Engineer: The target is the DNA2/NAM7 helicase-like C-terminal domain-containing protein from Rickettsia.

Target sequence: MLKQIYIITMYKDYSESIRRKLNEIYDDSRYEKTIQVFGYKNIATIHAFQGTENDTVIILLGAQHPLDKGARNIMTQKPNVLNVGISRAKNNLYIIGSLEIWLKHKYMPEIYNMLGDKDYT

Starting binder sequence: QKLAEEGLQVFSFFKDKNGKRITELVGYMDEDLDVSDDEKFENSKKEFIKEFIKLIDKLDIKDKEDKKFLKDLAKIIVDILFETTRKKKLN

Structure prediction before any mutation:
Amino acid sequence: MLKQIYIITMYKDYSESIRRKLNEIYDDSRYEKTIQVFGYKNIATIHAFQGTENDTVIILLGAQHPLDKGARNIMTQKPNVLNVGISRAKNNLYIIGSLEIWLKHKYMPEIYNMLGDKDYT
Amino acid sequence: QKLAEEGLQVFSFFKDKNGKRITELVGYMDEDLDVSDDEKFENSKKEFIKEFIKLIDKLDIKDKEDKKFLKDLAKIIVDILFETTRKKKLN
Repeated sequence: MLKQIYIITMYKDYSESIRRKLNEIYDDSRYEKTIQVFGYKNIATIHAFQGTENDTVIILLGAQHPLDKGARNIMTQKPNVLNVGISRAKNNLYIIGSLEIWLKHKYMPEIYNMLGDKDYT
Repeated sequence: QKLAEEGLQVFSFFKDKNGKRITELVGYMDEDLDVSDDEKFENSKKEFIKEFIKLIDKLDIKDKEDKKFLKDLAKIIVDILFETTRKKKLN
């Protein structure tokens, strides 16, 4: 059921918050242990993630405040960080975040162009 | 164009039936949203969730339970993103 979905976050706080919320919602349900395992195996930061390809990957960028520029710079110093997460998606990829802020950072325009034309008004 | 630097955005990556890759921008939170107004905040969140779910409904996800879980997960993710953004704007 759940094994076909990865959640990859750029920052640990999002992985922890998602895991915590899932555990709260499924507490005392018949799925409680299954959801705990999902939290350990299918949710991770991009640097800690060790899974193989999966059907669906959801990437959370975060760091959407202008003052988060340093945090974004750390993740964009090398060209391959976000590409690791992208490469894990076989069929479906969702990237959630503030695109225009992230596109101002090194390598991000090239990654955006690799994904095709995404600009709807 | 005003899908803007400080808003939230969703991209999806599709292959159409011809194998051609496309990406679709789905929903965002207006940067001018009055996050102190509970009704406006919740309505904006609901609209973002609605757009995300429309995208999920388009996907060829074979396992119906996985599809349902992905929709529930999308609601959780959007809730966290909206609350995190709300806290930053109220500070």

All structures and binding outcomes here are computed, and none is measured.

The first mutant changes the binder's E to K at position 24. What happens?

Analyst: E24, in the second strand, only grazes the target's Y120. Predicted affinity is essentially unchanged, so the parent sequence stays. The lysine rests against target D119, to no evident benefit.

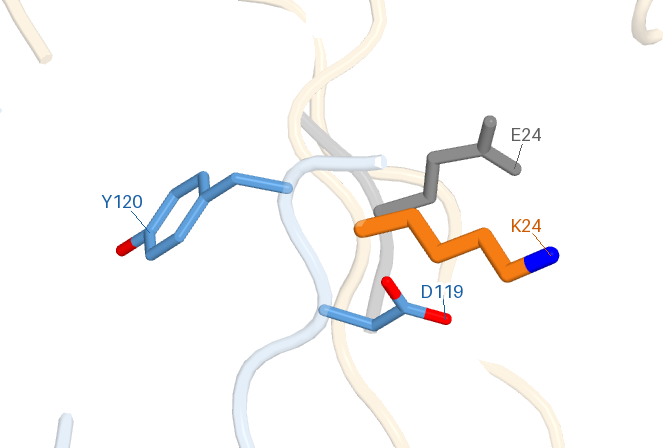
E to K at position 24, with the old side chain gray, the new one orange, and target D119 and Y120 blue. Throughout, dashed lines are the polar contacts of just the one model drawn; the discussion ignores those that don't recur across predictions.

Engineer: What about I to W at position 80?

Analyst: I80, in the second helix, lies against the target's Y14, S17 and I18. Predicted affinity falls. The tryptophan cannot be placed reliably, so crowding against that target helix is only a possible explanation.

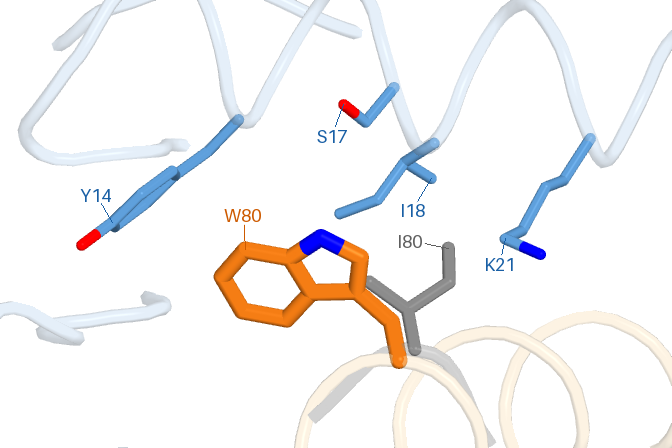
I to W at position 80, with target Y14, S17, I18 and K21.

Engineer: And F to I at position 13?

Analyst: F13, in the first strand, touches target L93 and hydrogen-bonds with it, backbone to backbone. The modelled interface improves, and this mutant becomes the parent sequence. Isoleucine keeps those interactions and also reaches target I95 and L115. Its branched, strand-favoring shape probably fits this hydrophobic patch better than a ring.

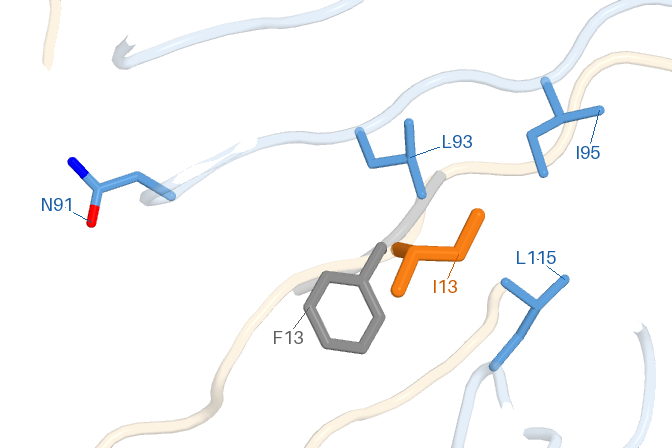
F to I at position 13, with target L93, I95 and L115.

Engineer: How does E to K at position 24 fare in this background?

Analyst: E24 now brushes target D119 and Y120. The predicted effect is again neutral, and the replacement is left out. Lysine meets target D119, but charge at this position seems to matter little.

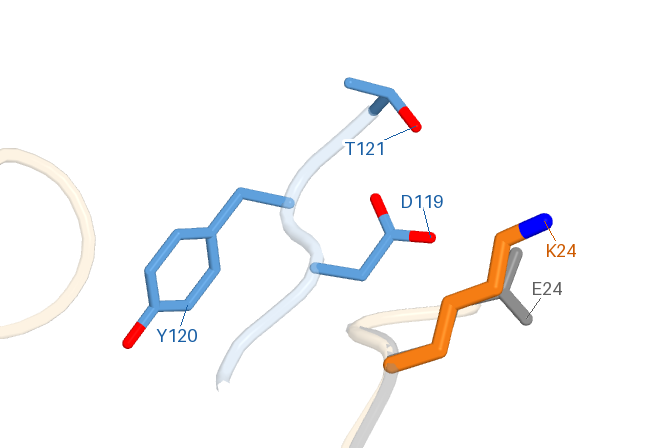
E to K at position 24, with target D119, Y120 and T121.

Engineer: What does F to I at position 11 do?

Analyst: F11 pairs its first-strand backbone with target I95 and contacts L99 and Y120. Predicted affinity holds steady, so F11 stays. Isoleucine preserves the pairing and trades target Y120 for Y112, suggesting that either hydrophobic side chain serves.

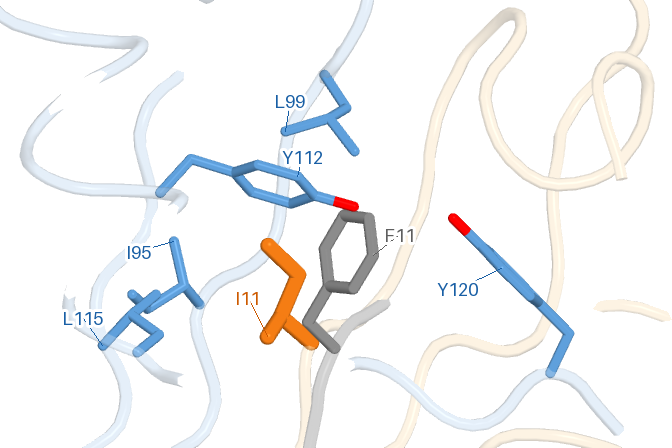
F to I at position 11, with target I95, L99, Y112 and Y120.

Engineer: Suppose we combine F to L at position 52 with I to W at position 77.

Analyst: F52, in the first helix, contacts target Y94 and I96, while I77, in the second, meets target I18, I58 and L60. This mutant is a poorer predicted binder. L52 scarcely reaches target I96, and W77 sits against target L60 and I96. Lost packing or excess bulk could be responsible, but the two replacements are not separated.

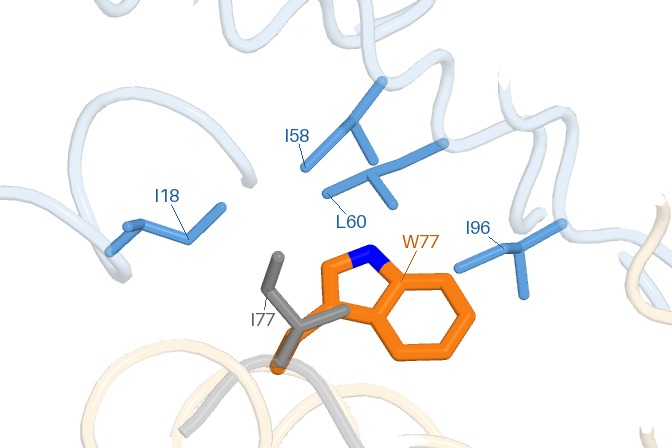
I to W at position 77, with target I18, I58, L60 and I96.

Engineer: How about G to D at position 7 with T to F at position 23?

Analyst: The binder's loop residue G7 skims target G97 and S98. T23, in the second strand, touches target K118 and hydrogen-bonds to the backbone of L115, D117 and D119. The modelled interface is about as good as before, and neither replacement is kept. D7 makes a backbone hydrogen bond to target S98. F23 retains the strand pairing and adds packing against target Y112, L115 and Y120, perhaps offsetting its lost bond to L115.

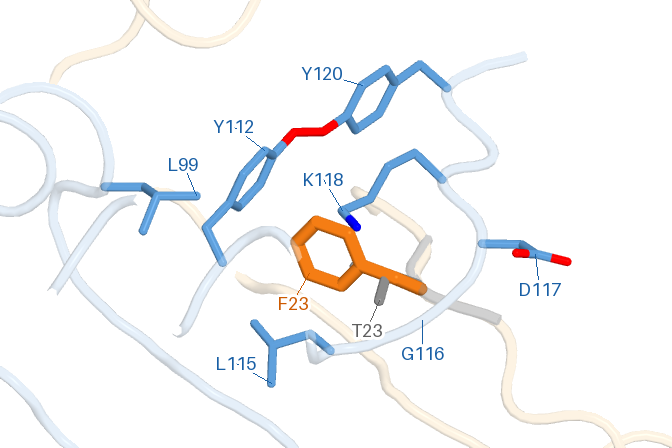
T to F at position 23, with target Y112, L115, D117, K118 and Y120.

Engineer: And I to E at position 77?

Analyst: I77 nestles among the target's hydrophobic I18, I58 and L60. The predicted effect is negative. The binder shifts, and the glutamate hydrogen-bonds to target Y14 and Q64 while touching I96. Those bonds probably cannot repay the cost of putting a charge in a nonpolar site.

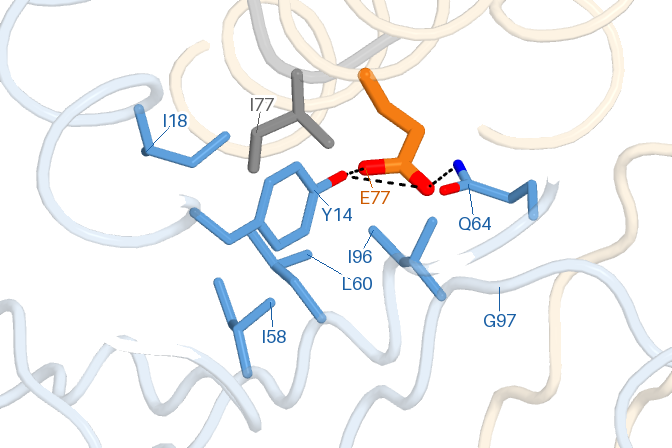
I to E at position 77, with target Y14, I18, I58, L60 and Q64.

Engineer: What comes of F to L at position 69 with T to D at position 84?

Analyst: Both sit in the second helix, where F69 contacts target L2, L22, Y26, I35 and F38, and T84 touches target Y14. Predicted affinity rises, and both replacements join the parent sequence. L69 still meets target L22, I35 and F38, while D84 hydrogen-bonds to target Y14. An easier fit or the new bond may help, though neither can be credited alone.

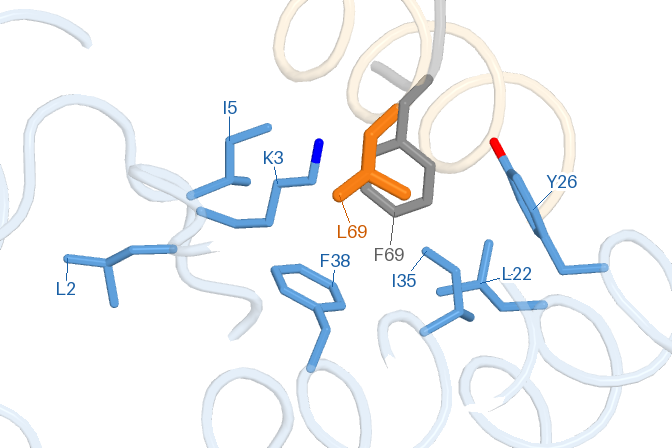
F to L at position 69, with target L2, L22, Y26, I35 and F38.

Engineer: What about L to S at position 55?

Analyst: L55, in the first helix, leans on target Y94. Predicted affinity rises sharply, making this the new parent sequence. Serine keeps the contact and adds a hydrogen bond, so a small polar group likely suits this tyrosine. Elsewhere, binder E5 gains a salt bridge to target K104, which may contribute.

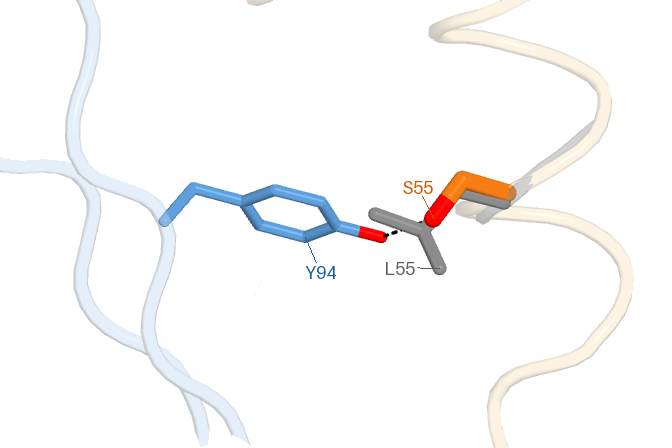
L to S at position 55, with target Y94.

Engineer: And T to E at position 23?

Analyst: T23 bonds to the target backbone at L115, D117 and D119 and touches K118. The modelled interface deteriorates. Glutamate finds no stable contact, possibly because the target's nearby aspartates repel it, a problem the uncharged phenylalanine would avoid.

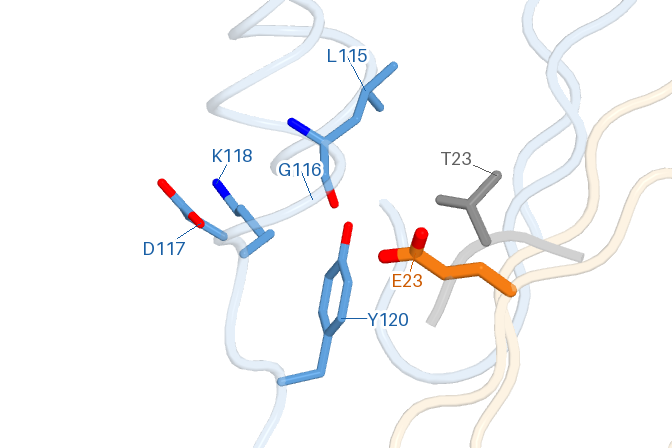
T to E at position 23, with target L115, D117 and K118.

Engineer: How does L to F at position 3 fare?

Analyst: L3, in the binder's opening loop, rests on target E100 and Y120. Predicted affinity hardly moves, and L3 stays. Phenylalanine only brushes target E100, which suggests that packing here contributes little.

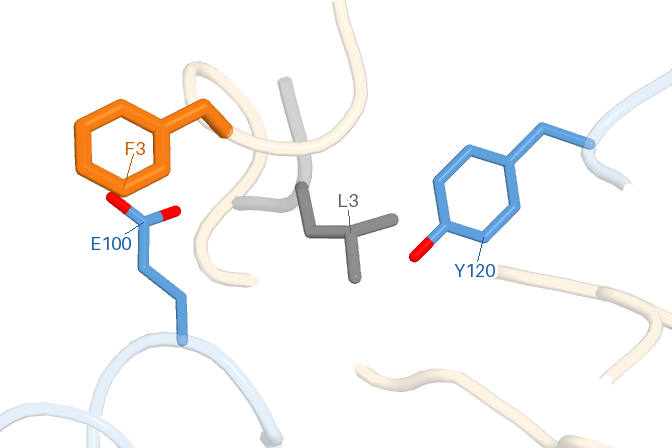
L to F at position 3, with target E100 and Y120.

Engineer: Take D to G at position 72 with I to L at position 76.

Analyst: In the second helix, D72 hydrogen-bonds to target Y26, and I76 contacts target I18, K21, L22 and I25. The predicted effect is neutral, so the parent sequence stands. Glycine loses the bond, and leucine keeps all but target I25. The lost contacts appear dispensable, at least in this combination.

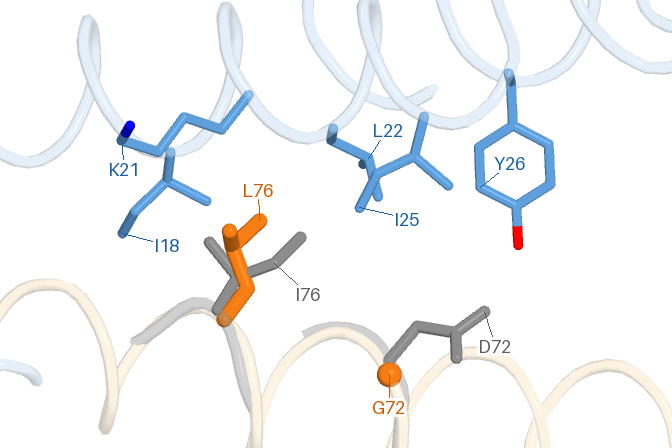
D to G at position 72 and I to L at position 76, with target I18, K21, L22, I25 and Y26.

Engineer: What does L to V at position 81 do?

Analyst: L81, also in the second helix, touches target Y14, L60 and I96. The mutant is a comparable predicted binder and is not carried forward. The shorter valine reaches only target L60, apparently enough here.

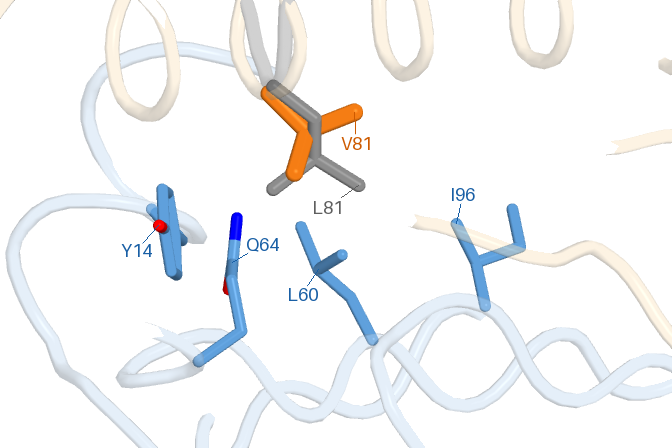
L to V at position 81, with target Y14, L60 and I96.

Engineer: And L to W at position 25?

Analyst: L25 pairs its second-strand backbone with target D119 and lies against Y120. Predicted affinity falls. Tryptophan keeps both interactions, so local contacts do not explain the result. The binder's opening loop does lose touch with target K104 and P66.

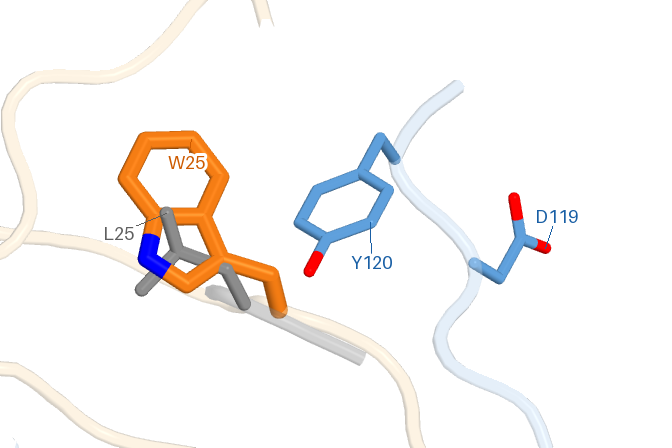
L to W at position 25, with target D119 and Y120.

Engineer: How about E to K at position 65 with L to P at position 81?

Analyst: E65, in the second helix, forms a salt bridge with target K3 and a hydrogen bond with Y31. L81 meets target Y14, L60 and I96. The result is a poorer predicted binder. K65 merely touches target Y31, and P81 only target L60. Since valine tolerates similar packing losses, charge reversal or proline's distortion of the helix seems a likelier cause.

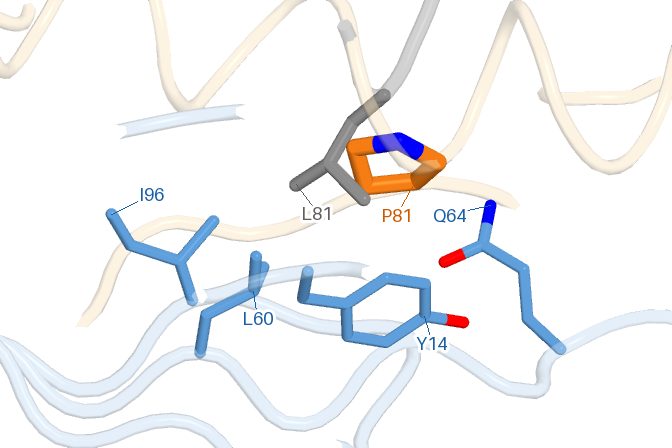
L to P at position 81, with target Y14, L60 and I96.

Engineer: What happens with S to I at position 55?

Analyst: S55 touches and hydrogen-bonds to target Y94. The modelled interface deteriorates greatly. Isoleucine, like leucine, offers contact without the bond, supporting the inference that the serine hydroxyl matters. The salt bridge from binder E5 to target K104 also disappears.

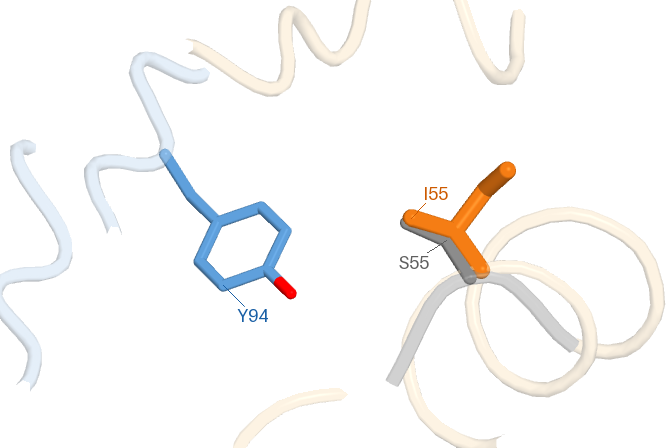
S to I at position 55, with target Y94.

Engineer: Which design comes out best overall?

Analyst: It carries F to I at position 13, L to S at position 55, F to L at position 69 and T to D at position 84, and is a far better predicted binder than the start.

Its sequence is: QKLAEEGLQVFSIFKDKNGKRITELVGYMDEDLDVSDDEKFENSKKEFIKEFIKSIDKLDIKDKEDKKLLKDLAKIIVDILFEDTRKKKLN

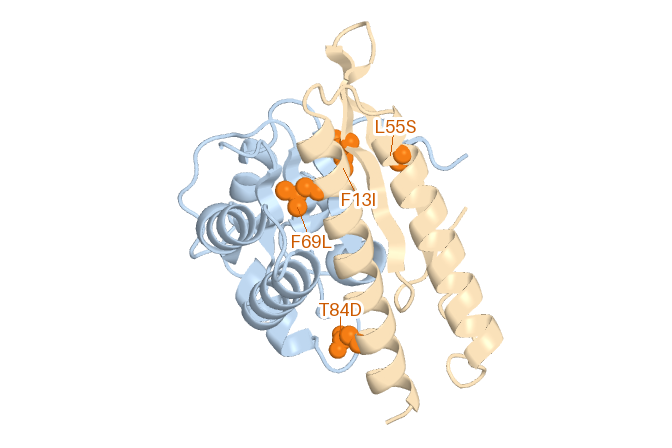
The whole final complex, with the target pale blue, the binder pale orange, and side chains that differ from the start as orange spheres.

Engineer: What does this target want from a binder?

Analyst: The predictions favor backbone pairing along two target stretches, L93 to G97 and D117 to D119. On the binder's strands, they prefer isoleucine to phenylalanine at 13, accept either at 11, and favor an uncharged residue at 23 and leucine over tryptophan at 25.

The binder's second helix supplies an aliphatic face, L69, L73, I76, I77, I80 and L81, to the target's hydrophobic surface around I18, L22 and L60. Polar partners flank it, with binder E65 near target K3 and binder D84 near target Y14, although their separate contributions are unresolved. The clearest predicted preference is for a small hydrogen-bonding side chain, serine, at binder position 55 beside target Y94.

The predictions argue against leucine or isoleucine at 55, glutamate at 23 or 77, and tryptophan at 25 or 80. Leucine at 52, tryptophan at 77, lysine at 65 and proline at 81 are also suspect, but each appears only alongside another replacement.